Our target is an FMN-binding negative transcriptional regulator from Chloroflexota.

Target sequence: MDVLYIPKQYQETDPAVIADFIKHNDFATVISVVEGLPVASHIPLELVDQDGKQLLWGHFARANKQWQSFDPDQQILVIFAGAHSYISPRWYTQPQVPTWNYMVVHVYGKPRLIHEGPELYNIVHRLTAIYEANAATPPYTLESLPPDLVEKQLKGIVGFEIVVERIEAKFKMSQNRDAESYANIIEALHATGDDVKQAVAAEMERRQDGLFGE

Starting binder sequence: SAEYAAAAKRLTDKLKKAGWPKADLSKLQRDLKILAENGNPEAAELLSQVNAVVADPDATKSEIIRLFMALMDLVNKIQIELDPDLRKYFQ

The predicted pose of the binder on its target:
């Protein structure tokens, strides 16, 4: 049963596109349920392929008690959200109502807590390496830190691994519109000078030939 | 080589299960030796350091943790070298 409402024309099913999206929009919302109440945190996660499974690795500050709600037998929800934009009816070739273009990926999976040791170090180390990959050479590494500082800082966090069981992806990008309206939207979003709206335009451009040919 | 890739995987798996005790560090020596003998100079240097710490009854917790950190860095470098998709991601 699909939990995210995804009209078919907006559904994304290509695993490579989804993985790339997660990696580029990795500051996720992590949701668990405690006695019927949703609890959420906003943290970066790494998507990892290991032993034939898709995994999400992340960590909480130990003071963030959400990790106490993680039950290895109960799915949690992770939301990756990308760029979004209002789409003005002025840009269409035909009268239309206002709408929004946006991109989201929902992941359901079962968590495992990682409280200490080299595995916990590795979660933070790999995440640091991802963000430092575009830094000036040489990139910062956690290995350069005094071991006593690292151990002390690790006591302040709780790591986790989510075994991915379900992925739902919605990329609403005006796919249901005619080619001229689609091109008008792209041009208008670029003209805004807004980085977020231009990212929506860029995603629409990547899809344009597949939707309309050429 | 297959022997190298298998040793790297076993070393990685053991590091995932390890805590900080010296006893967990000593479990890594065999696979680290295989990496060293198959041409990894960082593995050879770390093997020497691990052997010294394991043999030293006065080794400090800080020394042990430093070796676990360096070993985790090593296995990540090897994983990136062996997987073209990871090389792109970490560039």
């Amino acid at each position: 049963m699909d939990v995210l409402y995804i009209p078919k024309q907006y559904q994304e099913t290509d695993p490579a596109v989804i993985a790339d999206f997660i990696k580029h929009n990795d500051f996720a919302t992590v949701i668990s349920v405690v006695e019927g109440l949703p609890v959420a945190s906003h943290i970066p996660l790494e998507l990892v392929d290991q032993d034939g499974k898709q995994l999400l690795w992340g960590h909480f500050a130990r003071a963030n008690k959400q990790w106490q709600s993680f039950d290895p037998d109960q799915q949690i929800l992770v939301i990756f959200a990308g760029a979004h934009s209002y789409i003005s009816p002025r840009w269409y070739t035909q009268p239309q109502v206002p709408t929004w273009n946006y991109m989201v990926v929902h992941v359901y999976g079962k968590p495992r807590l990682i409280h200490e040791g080299p595995e916990l170090y590795n979660i933070v180390h790999r995440l640091t390496a991802i963000y430092e990959a575009n830094a000036a050479t040489p990139p910062y590494t956690l290995e350069s830190l005094p071991p006593d500082l690292v151990e002390k800082q690790l006591k302040g966090i709780v790591g986790f691994e989510i075994v991915v069981e379900r992925i739902e992806a919605k990329f609403k990008m005006s796919q249901n519109r005619d080619a001229e309206s689609y091109a008008n939207i792209i041009e208008a979003l670029h003209a805004t000078g807004d980085d977020v709206k231009q990212a929506v335009a860029a995603e629409m451009e990547r899809r344009q030939d597949g939707l309309f040919g050429e | 080589s297959a022997e190298y890739a298998a040793a790297a995987k076993r070393l990685t798996d053991k590091l995932k299960k390890a805590g900080w005790p010296k006893a967990d560090l000593s479990k890594l020596q065999r696979d680290l030796k295989i990496l060293a003998e198959n041409g990894n100079p960082e593995a050879a240097e770390l093997l020497s350091q691990v052997n010294a710490v394991v043999a030293d009854p006065d080794a400090t917790k800080s020394e042990i943790i430093r070796l676990f950190m360096a070993l985790m860095d090593l296995v990540n470098k090897i994983q990136i070298e062996l997987d073209p998709d990871l090389r792109k991601y970490f560039q």

Everything we say here about structures and binding comes from computed predictions, not from measurements.

## Step 1: M72Q

We begin with M72Q, and it ranks worse than the starting design. M72 sits in the binder's fourth helix, against the target's P118, Y121 and N122. With glutamine there, the model cannot place the binder reliably. A polar amide is probably a poor partner for the proline and tyrosine rings, and we keep methionine.

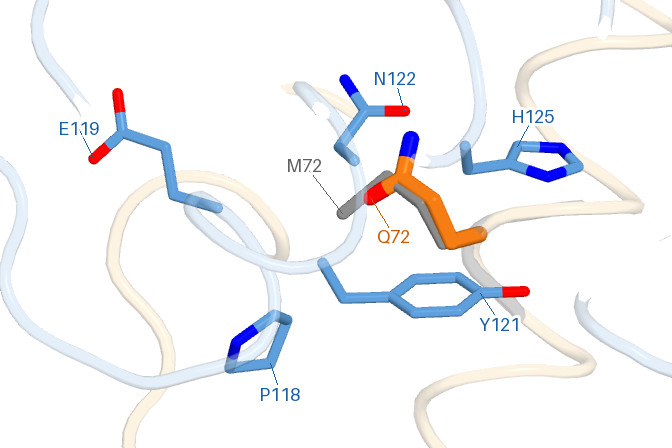
M72Q laid onto the earlier pose, with the old side chain in gray, the new one in orange, and target residues P118, Y121, N122 and H125 in blue. Each close-up shows one of several predicted models, with close polar atoms joined by dashes; the text follows the consensus of the predictions, so the two can differ.

## Step 2: D73G

Next door, D73G is predicted to be harmless. The aspartate hydrogen-bonds to the target's H125, but it also lies against the negatively charged E143. Glycine hardly reaches either, so losing a bond and relieving a repulsion may cancel out. The starting sequence remains our working design.

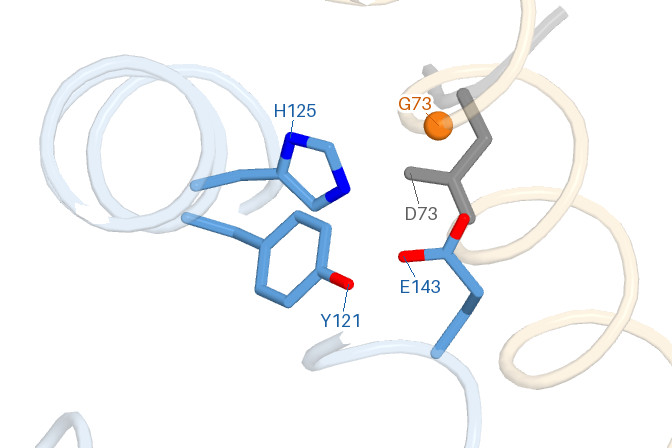
D73G beside target residues Y121, H125 and E143.

## Step 3: K16Y

K16Y makes the binder far less likely to bind, by the model. This lysine in the first helix hydrogen-bonds to the target's Q50 and rests against E119, with the positive R112 nearby. The tyrosine variant has no dependable placement, perhaps because a broad, rigid ring cannot fit where a flexible chain does. Lysine stays.

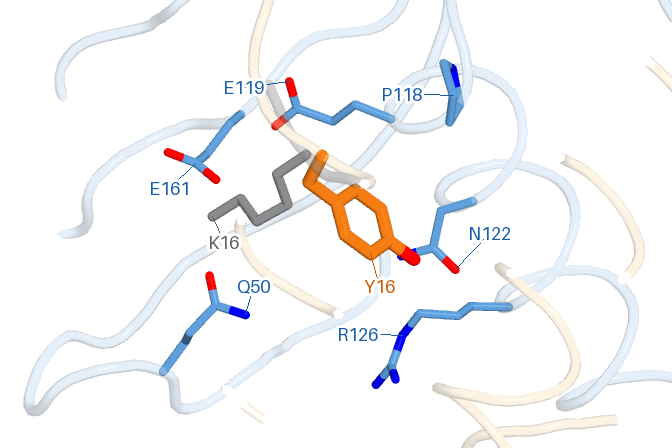
K16Y laid onto the earlier pose, near target residues Q50, E119 and E161.

## Step 4: D73S/Q79E

Together, D73S/Q79E are predicted to strengthen binding. Both lie in the fourth helix. At binder position 73, serine gives up the bond to the target's H125 and hydrogen-bonds to E143, the very residue that aspartate would repel. At 79, a hydrogen bond to the target's R126 becomes a salt bridge. Both changes make electrostatic sense, though we cannot divide the credit. The pair enters the working design.

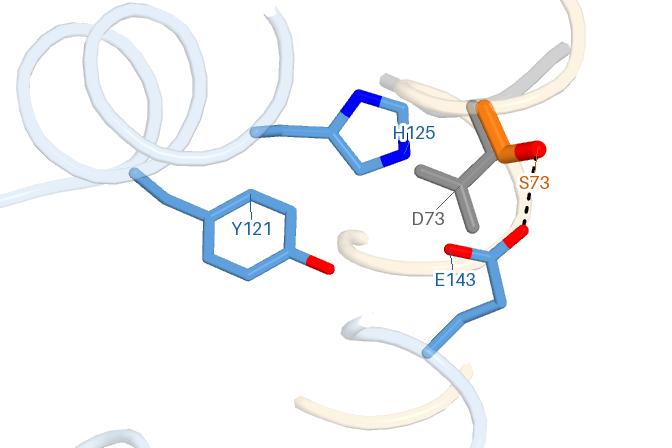
D73S among target residues Y121, H125 and E143.

## Step 5: Y89R

With Y89R, the design ranks better. The tyrosine, in the binder's fifth helix, leans on the target's K23. Arginine keeps that contact, lies along I130 and forms a salt bridge with D26. The bridge plausibly outweighs the cost of bringing a positive charge near K23. We carry R89 forward.

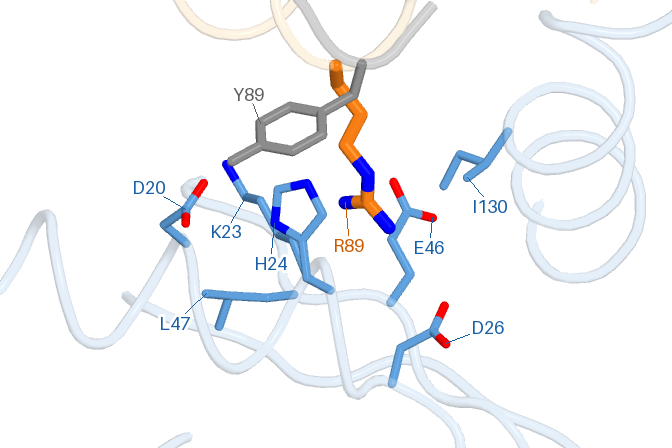
Y89R with target residues including K23, D26 and I130.

## Step 6: R89D

Reversing that charge with R89D is predicted to weaken binding. The short aspartate loses the target's K23, D26 and I130 and only grazes N134. Farther off, the binder's K16 and W20 lose their contacts with the target's E119 and L154, respectively. This site seems to reward reach and a charge complementary to D26, so we keep arginine.

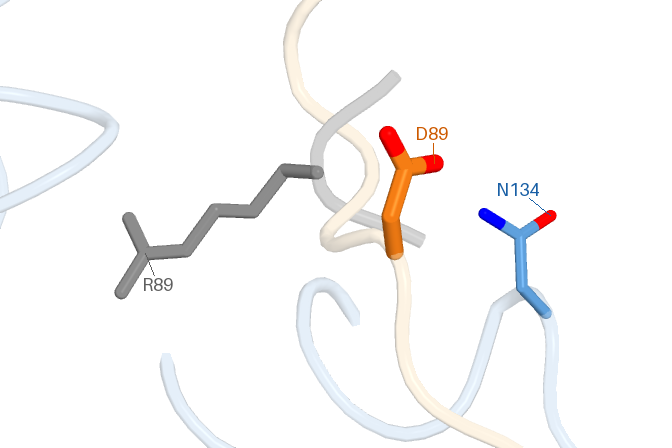
R89D near target residue N134, with the old binder laid onto the new pose.

## Step 7: K9Y/L15S

The first-helix pair K9Y/L15S ranks worse. K9 forms a salt bridge with the target's D51, while L15 just brushes P118 and E119. Neither replacement keeps a consistent contact, and the binder sits differently on the target. The lost bridge could be responsible, but so could a loss of leucine's support within the binder. We take neither mutation.

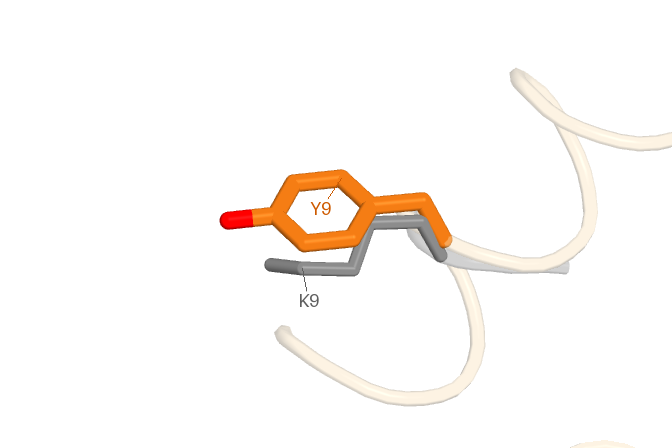
K9Y, with the old binder laid onto the new pose and no target residue close enough to draw.

## Step 8: K16Y/M69Q

K16Y/M69Q is predicted to bind far worse. In the working design, K16 touches the target's E119, and M69, in the fourth helix, nestles among Y121, E143, P147 and V150. With both replaced, the model finds no arrangement it trusts. K16Y already had that effect alone, so we learn little about M69Q, and the pair is dropped.

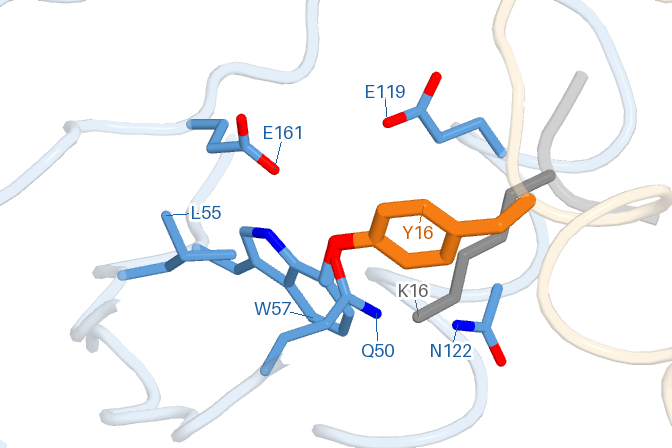
K16Y near target residues Q50, L55, W57 and E119.

## Step 9: P21N/D83N

P21N/D83N makes the binder far more likely to bind, by the model. Both positions are in loops, and neither has a lasting contact with the target before or after. The binder's W20 does trade the target's L154 for Y121. Replacing the neighboring proline may let that loop settle differently, or removing a negative charge may help, but the contacts do not explain a gain this large. Both mutations join the working design.

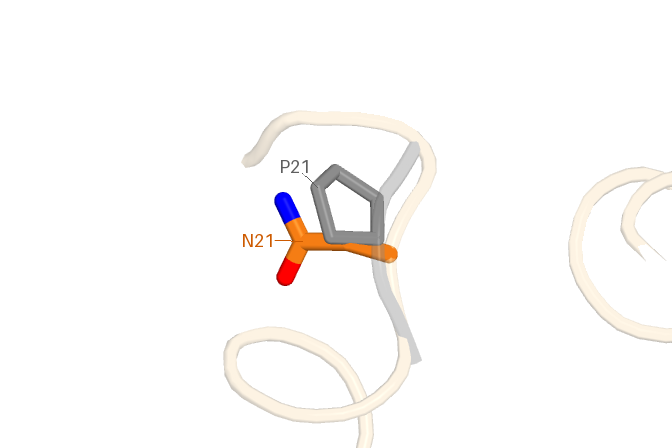
P21N, with no target residue near enough to be shown.

## Step 10: K61M

The prediction for K61M is that it is harmful. K61, early in the fourth helix, lies against the target's E151 and forms a salt bridge with it. Methionine is similarly long but uncharged, and it holds no regular contact. The charge appears to be what matters, and we retain lysine.

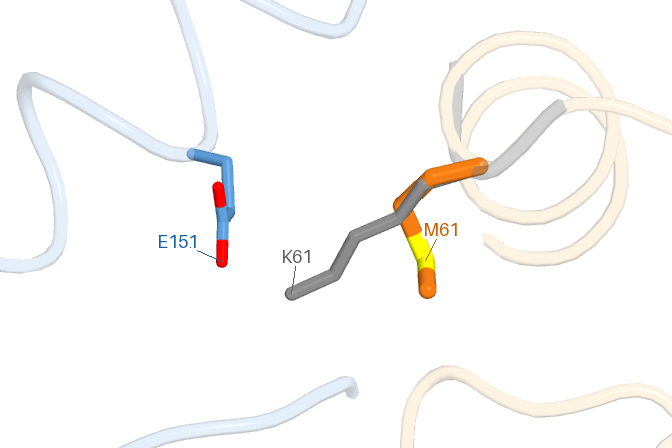
K61M next to target residue E151.

## Step 11: M69I/S73N

M69I/S73N ranks far worse. Isoleucine at binder position 69 still meets the target's Y121 and V150 but loses E143 and P147. Asparagine at 73 keeps the hydrogen bond to E143 and presses closer against it, while the binder's N76 stops resting on the target's H125. A branched residue and a larger neighbor may disturb how the helix sits, though we cannot blame either alone. We leave both behind.

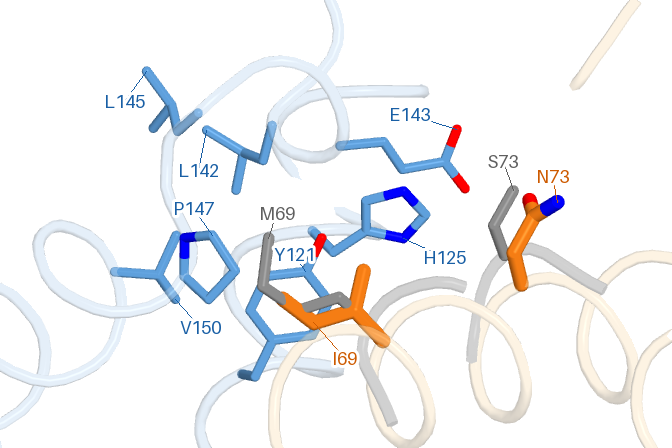
M69I/S73N with target residues including Y121, E143, P147 and V150.

## Step 12: Q91R

Q91R leaves predicted binding about the same. At the binder's C-terminus, glutamine skims the target's A133 and N134, and arginine skims only A133. The binder's F90 picks up a contact with the target's R126, without evident benefit. This position seems peripheral, and the working design is unchanged.

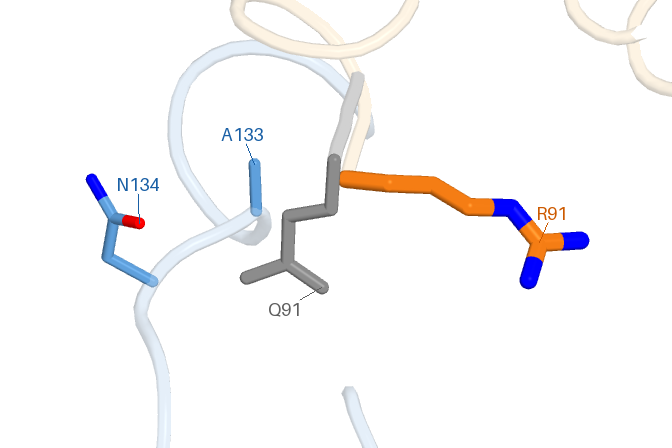
Q91R near target residues A133 and N134.

## Step 13: I65S

With I65S, the binder is predicted to bind worse. This fourth-helix isoleucine covers the target's P147 and E151. Serine gains a hydrogen bond to E151 but gives up that packing, and the binder's K61 no longer lies as snugly against E151. The binder's K16 also loses a salt bridge with the target's E161. An added hydrogen bond apparently does not pay for the lost nonpolar cover, so I65 stays.

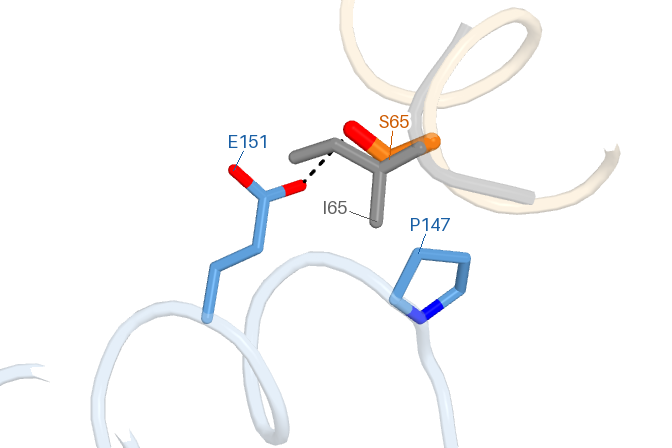
I65S facing target residues P147 and E151.

## Step 14: K16N

K16N ranks about level with the working design. Asparagine keeps the contact with the target's E119. It loses the hydrogen bond to Q50 and the salt bridge to E161, but also avoids the positive charge of R112. Since lysine's bonds can go at no predicted cost, the earlier trouble with tyrosine more likely comes from its bulk or shape. We continue with lysine.

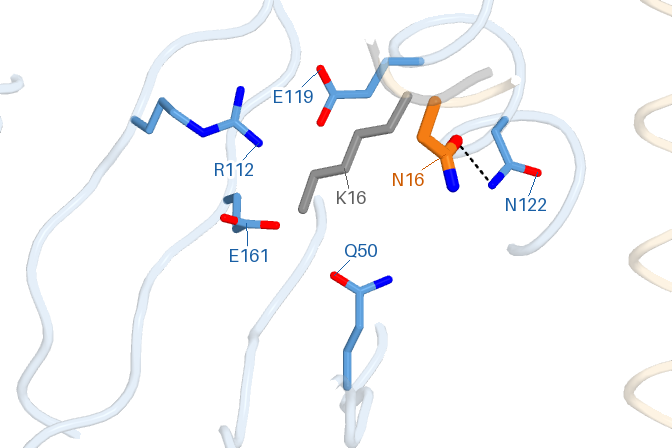
K16N among target residues Q50, R112, E119 and E161.

## Step 15: M72I

M72I is predicted to be helpful. Isoleucine keeps methionine's contacts with the target's P118, Y121 and N122 and adds H125. Recall that glutamine ranked worse here. Taken together, these results suggest a site that wants a nonpolar side chain and suits a compact, branched one. I72 goes into the working design.

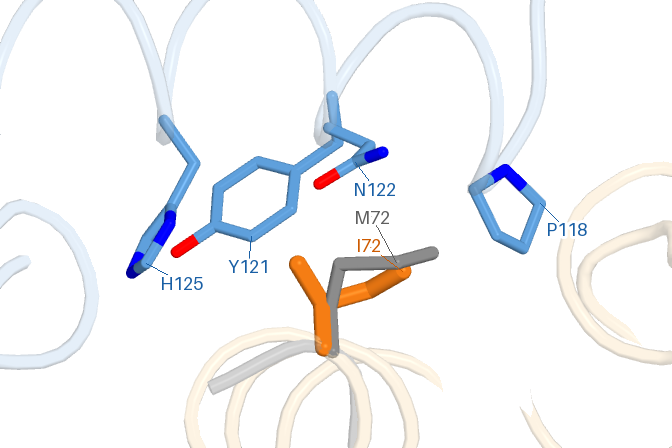
M72I against target residues P118, Y121, N122 and H125.

## Step 16: A18I/M69L

A18I/M69L is predicted to weaken binding greatly. In the loop after the first helix, A18 only just reaches the target's G117 and P118, whereas isoleucine sits firmly against P118. Leucine at binder position 69 keeps the target's Y121, E143 and V150 but loses P147, and the binder's L15 gains the target's N122. Crowding at the loop or a poorer fit at 69 is possible, but these modest changes do not account for the size of the drop. Neither mutation is kept.

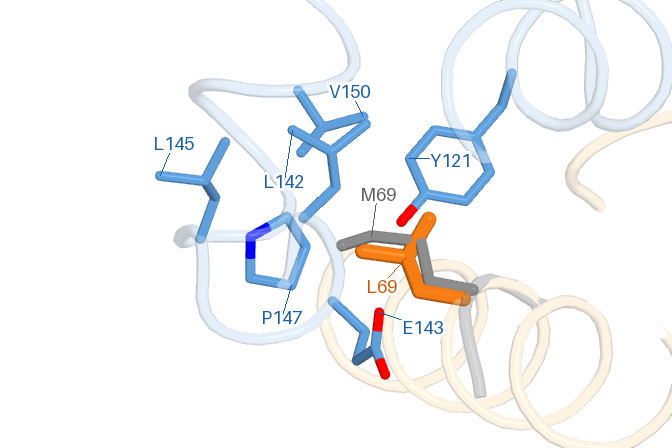
M69L among target residues including Y121, E143, P147 and V150.

## Step 17: M69Q

On its own, M69Q makes the binder less likely to bind, by the model. Glutamine still touches the target's Y121 and P147 but loses E143 and V150. The binder's W20 gains the target's E151, while K61 loses its salt bridge there and N76 no longer rests on the target's H125. An amide reaching into this largely nonpolar patch may unsettle contacts along the helix. We hold on to methionine.

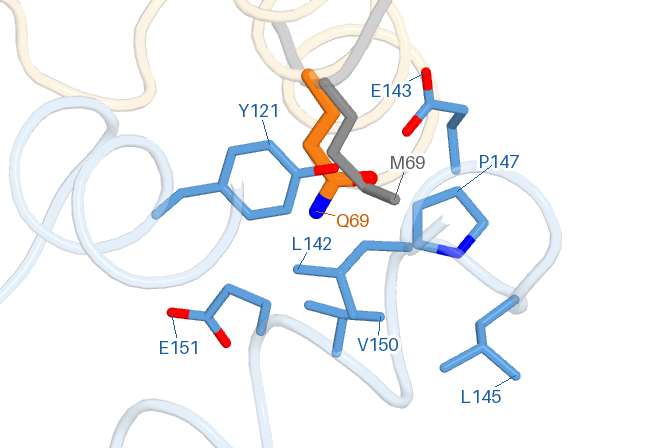
M69Q with target residues including Y121, P147, V150 and E151.

## Step 18: M69S/E79R

M69S/E79R makes little difference to the ranking. Serine at binder position 69 touches only the target's Y121. Arginine at 79 lies against the target's R126, putting like charges where there was a salt bridge. The binder's R66 loses the target's P147, N76 loses its hydrogen bond to R126, and R89 loses its bridge to D26.

In return, the binder's S62, I65 and F90 gain the target's P147, V150 and A133, respectively. That repacking may compensate, although the contacts do not clearly explain the tie. Neither M69 nor E79 looks indispensable, but with no gain, we keep both.

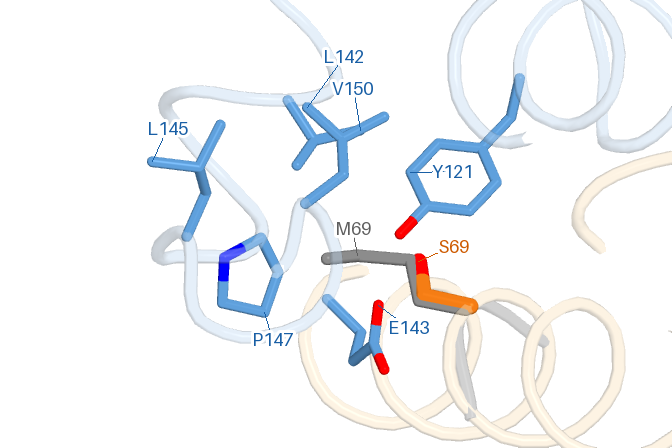
M69S near target residues including Y121, P147 and V150.

## What the target wants

The best design is the one from step 15, carrying P21N/M72I/D73S/Q79E/D83N/Y89R. It ranks far better than the start, and its interface is predicted with confidence.

Final binder sequence: SAEYAAAAKRLTDKLKKAGWNKADLSKLQRDLKILAENGNPEAAELLSQVNAVVADPDATKSEIIRLFMALISLVNKIEIELNPDLRKRFQ

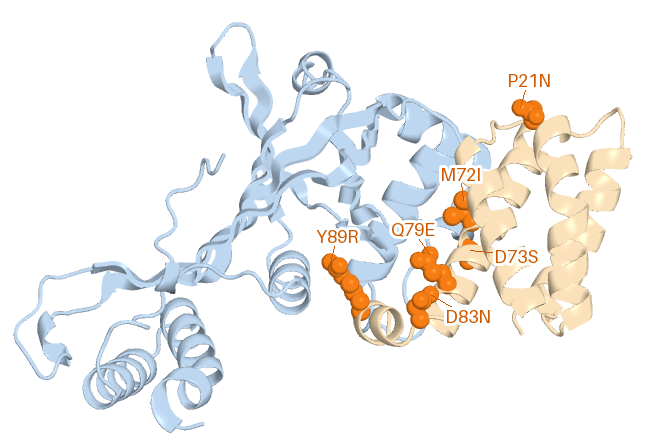
The whole final complex, with the target in pale blue, the binder in pale orange, and side chains that differ from the start as orange spheres.

The predictions favor nonpolar side chains along the binder's fourth helix: I72 against the target's P118, Y121 and H125, I65 over P147, and M69 between Y121 and V150. No replacement tried at 69 improves on methionine, though serine is tolerated alongside E79R. The binder's W20 and F68 also cover the target's P118, N76 hydrogen-bonds to N122, H125 and R126, and F90 rests on A129 and I130, but none of these binder residues is tested by mutation.

Around that center, the predictions favor complementary charges, most clearly the binder's K61 for the target's E151 and R89 for D26. The binder's S73 facing the target's E143 and E79 facing R126 are supported as a pair. So are the binder's loop residues N21 and N83, which bring a large predicted gain without a direct grip on the target.

On the binder, the predictions argue against tyrosine at 16, serine at 65, glutamine at 69 or 72, aspartate at 89, and removing the charge at 61. They also disfavor K9Y/L15S, M69I/S73N and A18I/M69L, though only as combinations.